# Antibody Fv variants against HypA

The target is the hydrogenase maturation nickel metallochaperone HypA: MDRDEPDMNTALMVDGNAVAGQLEQIFGRDMTMTIARCAGCARDAQLGALMAFIRGPGVVLRCPACQNAIARIVETPSAIYLEARGAAYLRMAPQG

The starting Fv, with each chain numbered sequentially: VH: QVQLVQSGAEVKKPGASVKVSCKAFGYTFTHFDIHWVRQAPGQGLEWVGWIKPPSGETNYAQKFQGRVTMTRDTSISTAYMELSRLRSDDTAVYYCARLDEAHYALDIWGQGTMVTVSS VL: DIQMTQSPSSVSASVGDRVTIACRASESASGALNWYQQRPGKAPQLLIYANLILESGVPSRFSGSGSGTDFTLTINSLQPEDFATYYCQQEHNYRWTFGGGTKLEIK

In silico complex, binder last:
């Protein structure tokens, strides 16, 4: 496999800070310190501390405890799709 | 190479059970859900269910609830689908397919396993 | 569970033609729409995800469009390898549904 070509079958596993810009674009604020409660195991984690799997225009953020998909983001030319059904809730500070 | 390799064709009588295997190669098995999809001869695709390899959590199409069991063995990167109380209308090719979680679509499919149910 | 209706169920066309395949959902679904291509005797292959994004390696003559409950797949300038059956698919409440398929045949 050519090292310069993306391996379509390799998910890049990083933490959720890698998608901080996408989250800020969606929410209008820095979301990396926001707490998500995993709908799969009920544990809390900061969005910046989730496991991020990135492939092309798509991202999935997974619970570090149980690997449940907490959120997905797909960017298309016409829309950004955010699925957050894997989060029971998000907890963030009020802005005033 | 990334691929899913399924077990060989099966011929069964009505009332029996069948267990089809799906072995993953070339990727981290626990990072991707496995779906099962069947196709009767000359017919369309029919979703059977999915399994999450790390937890073993499953979700089955309503029509198969009570007759299908999906399992996996993470030590050998293999998913299984068992269908019980077979009927002639269960005759189909059964595919396993990998879920690309980031794109939310079935990006890699096995070659299919023909299951024939005849008296 | 949602139901997915594809039309037409079959279509005859010539190399070079433009073909449009429709897919209608019984209600708006949780997941975006995907399209799969199945050549005779082969497993299905992912063609389009997120309504309109081409999977890697899929030629630009394919395009997807639509939103809500109405979706289309368009193939411009058909090639011999495009004669296959096409399936739309969506997920709703974690359960998956395929359309009935559209068989594209050589005229």
């Amino acid at each position: 496999m050519d090292r310069d070509e993306p391996d379509m079958n390799t998910a890049l596993m990083v933490d959720g800070n890698a998608v901080a810009g996408q989250l800020e674009q969606i929410f209008g604020r820095d979301m990396t310190m926001t707490i998500a409660r995993c709908a799969g195991c009920a544990r809390d984690a900061q969005l910046g501390a989730l496991m991020a799997f990135i492939r092309g225009p798509g991202v999935v953020l997974r619970c570090p405890a149980c690997q449940n998909a907490i959120a997905r983001i797909v960017e298309t030319p016409s829309a950004i799709y955010l699925e957050a059904r894997g989060a029971a809730y998000l907890r963030m500070a009020p802005q005033g | 190479q990334v691929q899913l390799v399924q077990s060989g064709a099966e011929v069964k009588k009505p009332g029996a059970s069948v267990k089809v295997s799906c072995k993953a190669f070339g990727y981290t098995f626990t990072h991707f859900d496995i779906h099962w999809v069947r196709q009767a001869p000359g017919q369309g695709l029919e979703w059977v269910g999915w399994i999450k390899p790390p937890s073993g959590e499953t979700n089955y199409a309503q029509k198969f609830q009570g007759r299908v069991t999906m399992t996996r063995d993470t030590s050998i990167s293999t998913a299984y689908m068992e269908l019980s109380r077979l009927r002639s209308d269960d005759t189909a090719v059964y595919y396993c397919a990998r879920l690309d979680e980031a794109h939310y679509a079935l990006d890699i499919w096995g070659q299919g396993t023909m299951v024939t149910v005849s008296s | 569970d949602i139901q997915m209706t594809q039309s037409p169920s079959s279509v005859s066309a010539s190399v070079g033609d433009r073909v449009t395949i429709a897919c209608r959902a019984s209600e708006s679904a949780s997941g975006a729409l995907n399209w799969y291509q199945q050549r005779p005797g082969k497993a299905p292959q992912l063609l389009i995800y997120a309504n309109l994004i081409l999977e890697s390696g899929v030629p630009s003559r394919f395009s997807g469009s639509g939103s809500g409950t109405d979706f289309t797949l368009t193939i411009n300038s058909l090639q011999p390898e495009d004669f296959a059956t096409y399936y739309c698919q969506q997920e709703h409440n974690y359960r998956w549904t395929f359309g009935g398929g559209t068989k594209l045949e050589i005229k």

All structures and changes in binding described here are computational predictions, and none was measured experimentally.

(1) The edit Y to V at light position 49 is predicted to be strongly deleterious. In the starting design, this framework tyrosine rests against target P57; with valine, the Fv cannot be placed reliably on the target. Aromatic rings stack well against proline, and the short, branched valine probably cannot reach that surface. The starting design remains the incumbent.

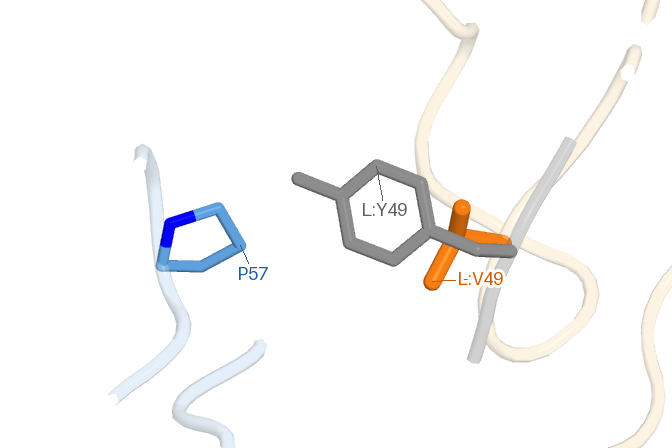
Y to V at light position 49 beside target P57, with the old side chain in gray, the new one in orange and target residues in blue. Each close-up shows one of several predicted models, with close polar atoms joined by dashes; the description keeps to bonds found in a majority of the models.

(2) Combining H to A at heavy position 103 with Y to W at light position 49 makes the modelled interaction stronger. Heavy H103 lay against target R55 and hydrogen-bonded to its backbone, whereas alanine only grazes it. Light W49 keeps the contact with target P57 and extends to R55 and G58. As the pose shifts, heavy H31 and Y104 gain hydrogen bonds to target Q67 and R85, respectively, while some packing elsewhere is lost. The larger ring plausibly helps, but the effects of the edits cannot be separated. Both are carried forward.

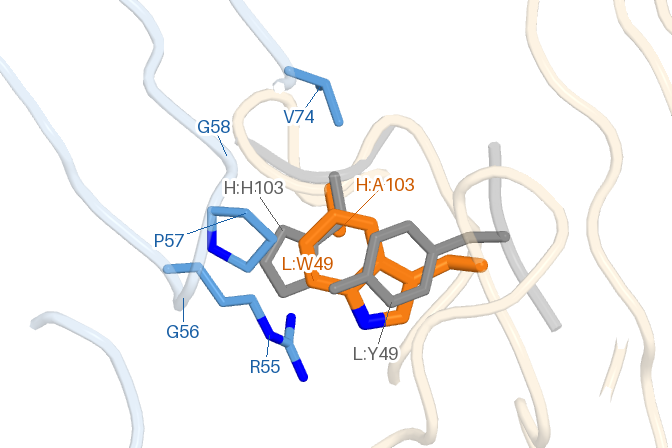
Y to W at light position 49 and H to A at heavy position 103, with target R55, P57, G58 and V74.

(3) A variant with Y to Q at both heavy position 104 and light position 94 ranks far worse than the incumbent. Heavy Y104 lay along target R72 and hydrogen-bonded to target R85, which light Y94 also contacted. The variant yields no dependable model of the complex. Glutamine can form hydrogen bonds but offers arginine no aromatic face, so at least one of these rings probably matters.

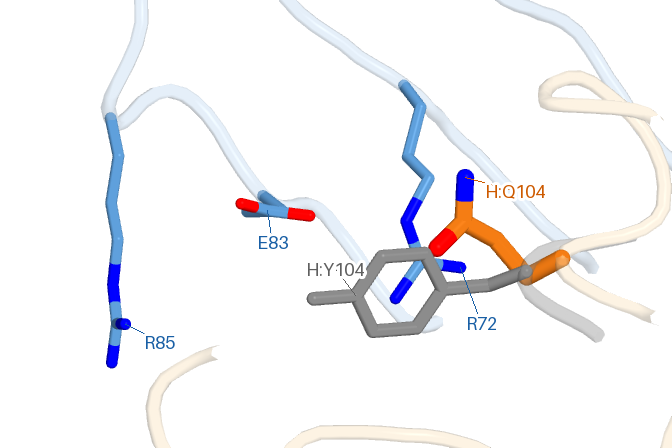
Y to Q at heavy position 104, with target R72, E83 and R85.

(4) With E to R at light position 55, the modelled interaction gets weaker. The glutamate formed a salt bridge with target R55, and the new light-chain arginine finds no stable partner. The pose moves, and heavy D107 also loses its packing and salt bridge with target R55. The likely cause is that a positive charge now sits where an acid complemented the target's arginine.

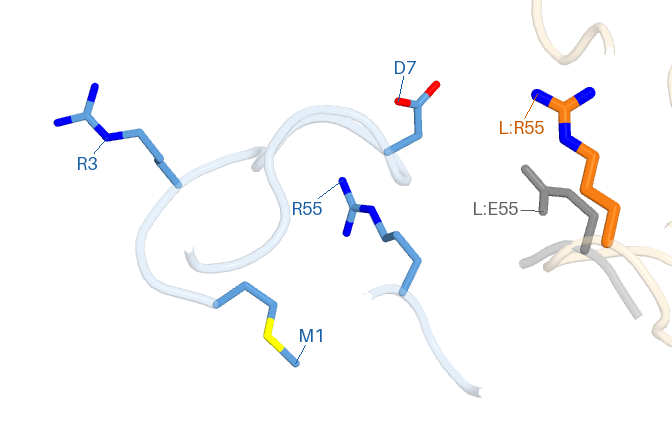
E to R at light position 55, with target M1, R3, D7 and R55.

(5) Together, A to D at heavy position 103 and Y to Q at light position 94 are predicted to be highly deleterious. In the incumbent, heavy A103 only skims target R55, while light Y94 lies against target R85. The variant has no reliable pose from which to read new contacts. It shares the light-chain edit with variant 3, which casts suspicion on the loss of that tyrosine, although neither variant isolates it.

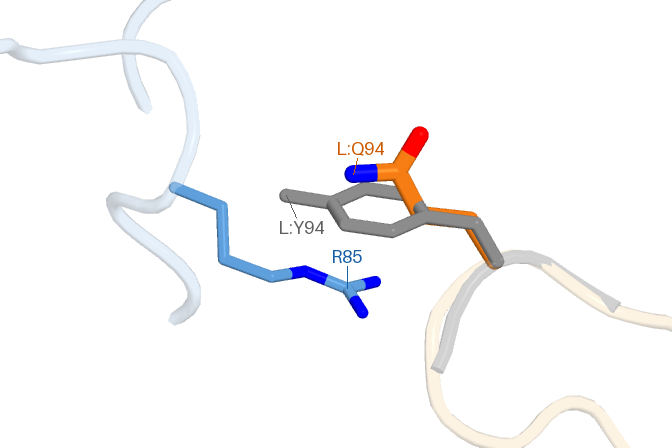
Y to Q at light position 94 near target R85, with the variant laid onto the incumbent's pose.

(6) The edit G to R at heavy position 26 is predicted to be neutral. The glycine in CDR-H1 has no consistent contact, and arginine merely brushes target E5, P6 and D7. Although those acids could complement its charge, such glancing contact appears to add little. The edit is not retained.

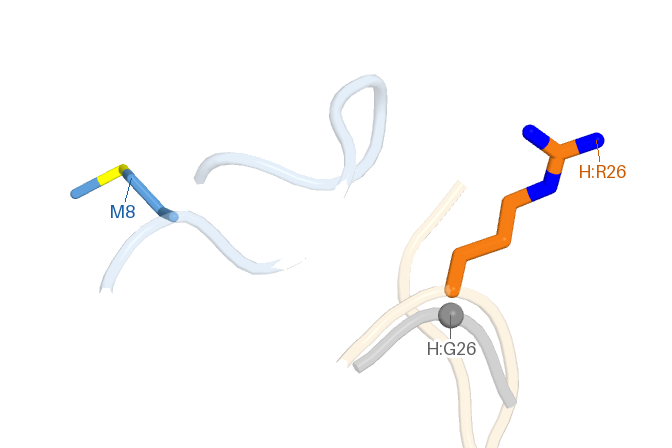
G to R at heavy position 26, with target M8.

(7) Changing H to Y at heavy position 31 gives a variant that ranks better. This CDR-H1 histidine contacted target F53 and made a hydrogen bond to Q67 and a backbone hydrogen bond to R62. Tyrosine preserves the F53 and R62 interactions, trades the Q67 bond for packing, and also reaches target T10, M13 and M51. The pose adjusts, costing light N51 its bond to target Y81 and light L52 its contact with target P77. Fuller coverage of the methionine and phenylalanine patch seems to outweigh these losses, and the variant becomes the incumbent.

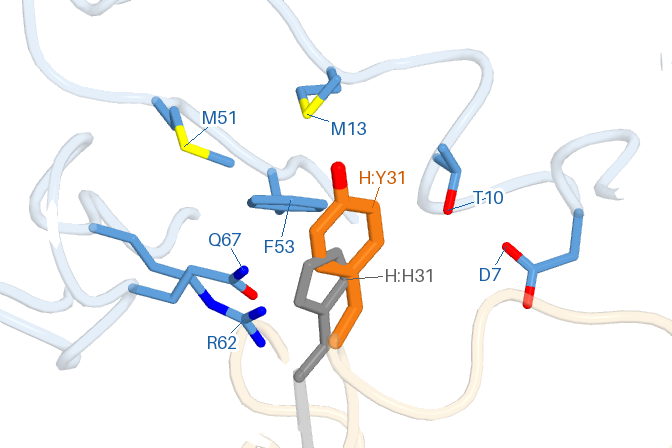
H to Y at heavy position 31, with target residues including T10, M13, M51, F53, R62 and Q67.

(8) When Y to W at heavy position 27 accompanies E to Q at light position 91, the modelled interaction gets much weaker. Neither ring at heavy position 27 engages the target consistently. Light E91, however, formed a salt bridge with target R85 that the uncharged glutamine cannot replace. Heavy Y104 also loses its hydrogen bond to target R85, and heavy E101 its backbone bond to target R72, although contacts appear elsewhere. Loss of the charge is the likelier explanation, but an indirect effect of the tryptophan cannot be excluded.

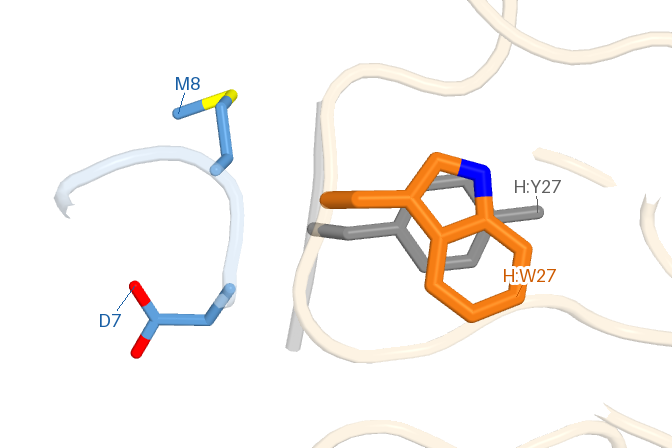
Y to W at heavy position 27, with target D7 and M8.

(9) Pairing F to L at heavy position 32 with W to T at light position 49 produces a far worse ranking. Heavy F32 contacted target N9, and light W49 covered target P57, G58 and V74. Without these rings, no trustworthy binding pose emerges. The result agrees with variant 1 in suggesting that light position 49 needs a large side chain, though the heavy-chain edit may contribute.

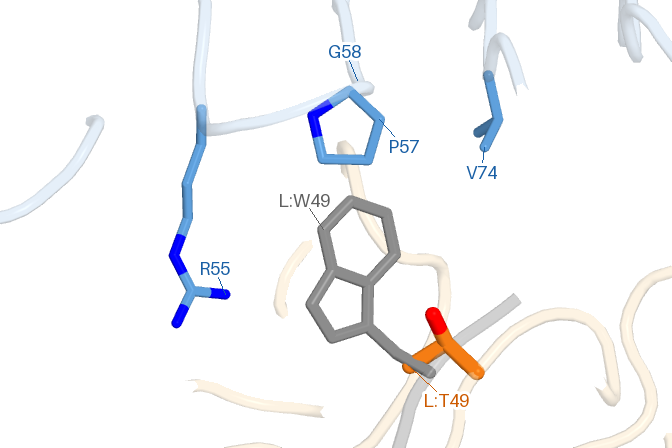
W to T at light position 49, with target R55, P57, G58 and V74.

(10) The single edit A to L at heavy position 102 is predicted to be severely deleterious. The CDR-H3 alanine sits against target V59, whereas leucine meets target R55 and G58 instead. Heavy D100 and D107 both lose their packing against target R55. The added bulk probably disturbs the arrangement around this arginine, so a larger hydrophobic residue need not mean a better fit.

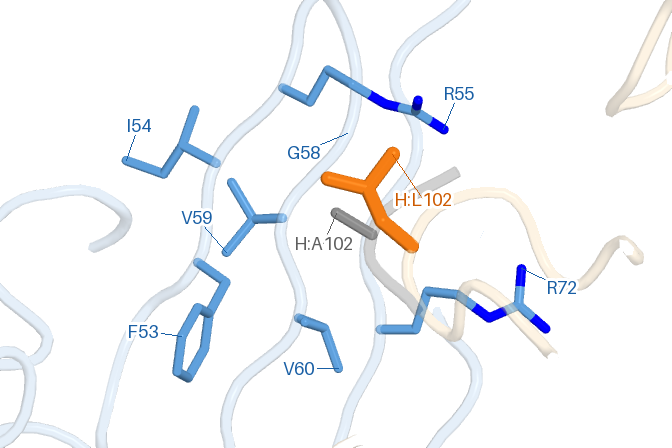
A to L at heavy position 102, with target residues including R55, G58, V59 and V60.

(11) On its own, F to L at heavy position 32 ranks worse than the incumbent. The phenylalanine's contact with target N9 gives way to a marginal approach to R62. Heavy E101 no longer lies against target R62, and heavy Y104 loses its bond to target R85, suggesting that the ring helps position CDR-H3. The penalty is smaller than in variant 9, which implies that threonine at light position 49 did further harm there.

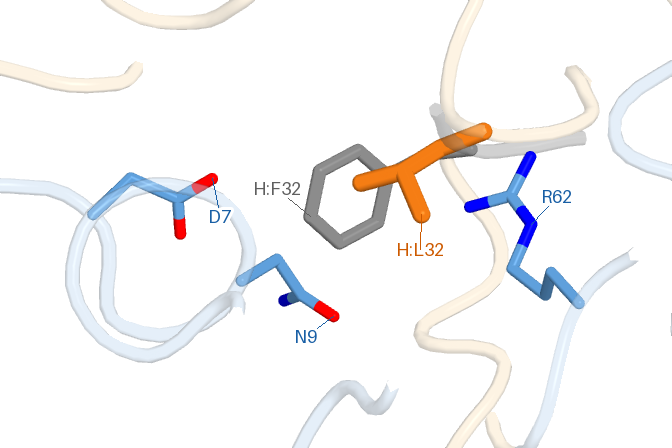
F to L at heavy position 32, with target D7, N9 and R62.

(12) Introducing D to W at heavy position 107 and E to D at light position 55 leaves the modelled interaction about as strong as before. The tryptophan gives up the salt bridge to target R55 but still lies against it, and also reaches target E5 and D7. Light D55 keeps its own bridge to target R55 while approaching the like-charged E5. In the shifted pose, heavy E101 gains a salt bridge to target R62 and heavy Y104 loses its bond to target R85. Gains and losses may cancel, and neither edit is kept.

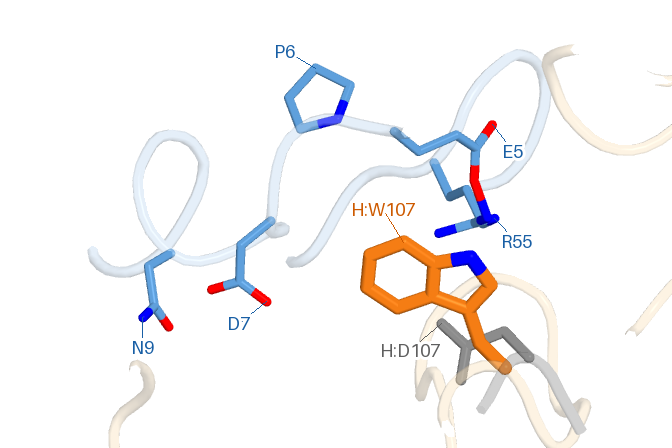
D to W at heavy position 107, with target residues including E5, D7 and R55.

(13) After D to H at heavy position 100, the modelled interaction is far weaker. The aspartate both rested against target R55 and formed a salt bridge with it; with histidine, the complex cannot be modelled with confidence. Histidine is bulkier and mostly uncharged, so either property could be responsible. This acid appears harder to replace than heavy D107.

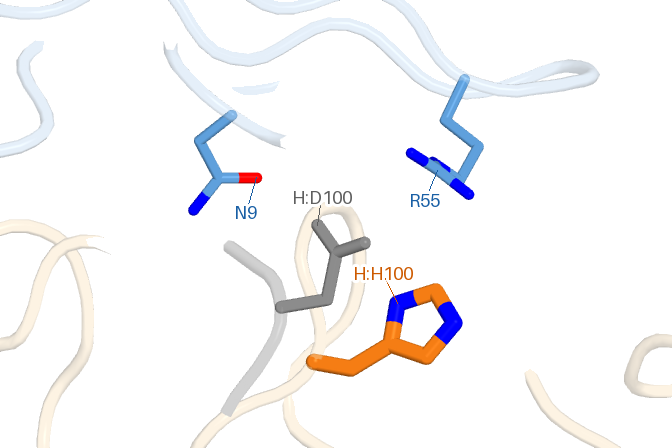
D to H at heavy position 100, with target N9 and R55.

(14) The variant with I to V at light position 53 ranks about level with the incumbent. Both side chains contact target P57 from CDR-L2, so the extra methyl group of isoleucine seems to matter little in this setting. The incumbent keeps isoleucine.

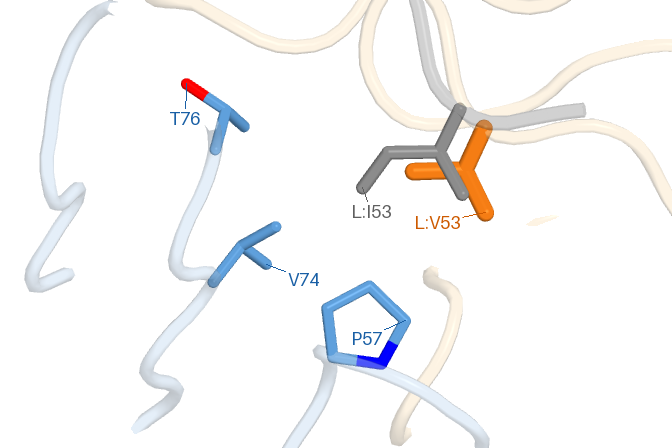
I to V at light position 53, with target P57, V74 and T76.

(15) The edit L to E at light position 52 is predicted to be beneficial. Leucine simply leaned against target T76. Glutamate maintains that contact, extends to target P77, and hydrogen-bonds to T76 and to both the side chain and backbone of S78. Light N51 regains its bond to target Y81, and light I53 its contact with target T76. A carboxylate probably suits this polar turn because it accepts hydrogen bonds from hydroxyl and backbone amide groups, as leucine cannot. The edit joins the incumbent.

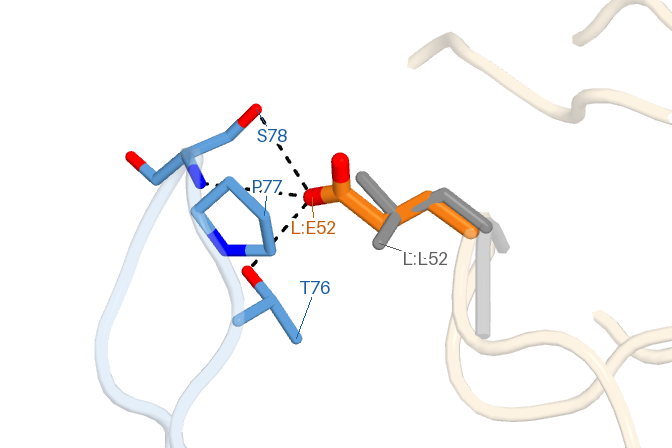
L to E at light position 52, with target T76, P77 and S78.

(16) Changing G to H at heavy position 26 has no appreciable effect on the ranking. Neither residue makes lasting contact with the target. Together with variant 6, this suggests a peripheral position that tolerates larger side chains without profiting from them. Glycine stays.

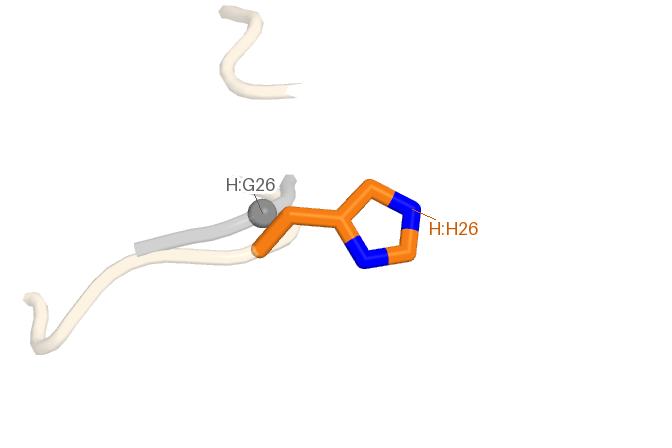
G to H at heavy position 26, with no target residue near enough to be drawn.

The best design overall is variant 15, which ranks far better than the starting design and has a confidently predicted interface. It carries H to Y at heavy position 31, H to A at heavy position 103, Y to W at light position 49 and L to E at light position 52.

Its sequence is: VH: QVQLVQSGAEVKKPGASVKVSCKAFGYTFTYFDIHWVRQAPGQGLEWVGWIKPPSGETNYAQKFQGRVTMTRDTSISTAYMELSRLRSDDTAVYYCARLDEAAYALDIWGQGTMVTVSS VL: DIQMTQSPSSVSASVGDRVTIACRASESASGALNWYQQRPGKAPQLLIWANEILESGVPSRFSGSGSGTDFTLTINSLQPEDFATYYCQQEHNYRWTFGGGTKLEIK

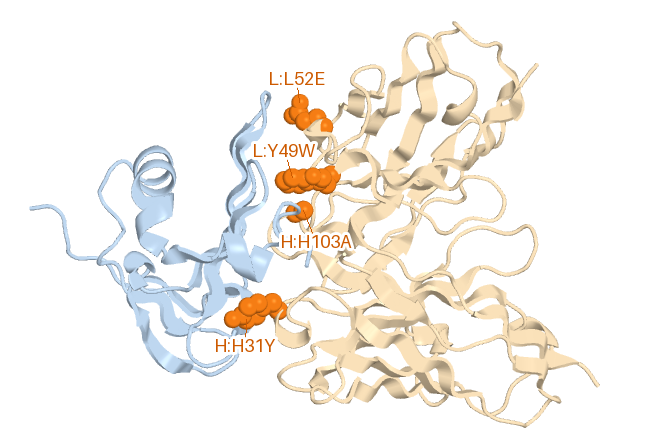
The whole final complex, with the target in pale blue, the Fv in pale orange and the side chains that differ from the start as orange spheres.

Against HypA, the predictions favor a binder that meets the target's arginines with acids and aromatic rings. Target R55 pairs with heavy D100, heavy D107 and light E55; target R72 is held by heavy E101 and Y104; and target R85 is engaged by light E91, light Y94 and heavy Y104. Single edits support the acids at heavy position 100 and light position 55. The case for light E91, light Y94 and heavy Y104 rests on combined edits, and that for heavy E101 on contacts alone.

Around this charged core, the models prefer a large aromatic residue at light position 49 over target P57, tyrosine at heavy position 31 against target M13 and F53, and glutamate at light position 52 beside target T76 and S78. They also favor keeping heavy A102 small and heavy F32 aromatic. Alanine is accommodated at heavy position 103, although its own contribution is unresolved, and the edits tried at heavy position 26 and light position 53 make little difference. The changes predicted to be worth avoiding are removing the charge of heavy D100, reversing that of light E55, stripping acids or rings from around target R85, shrinking light position 49, and crowding target R55 from heavy position 102.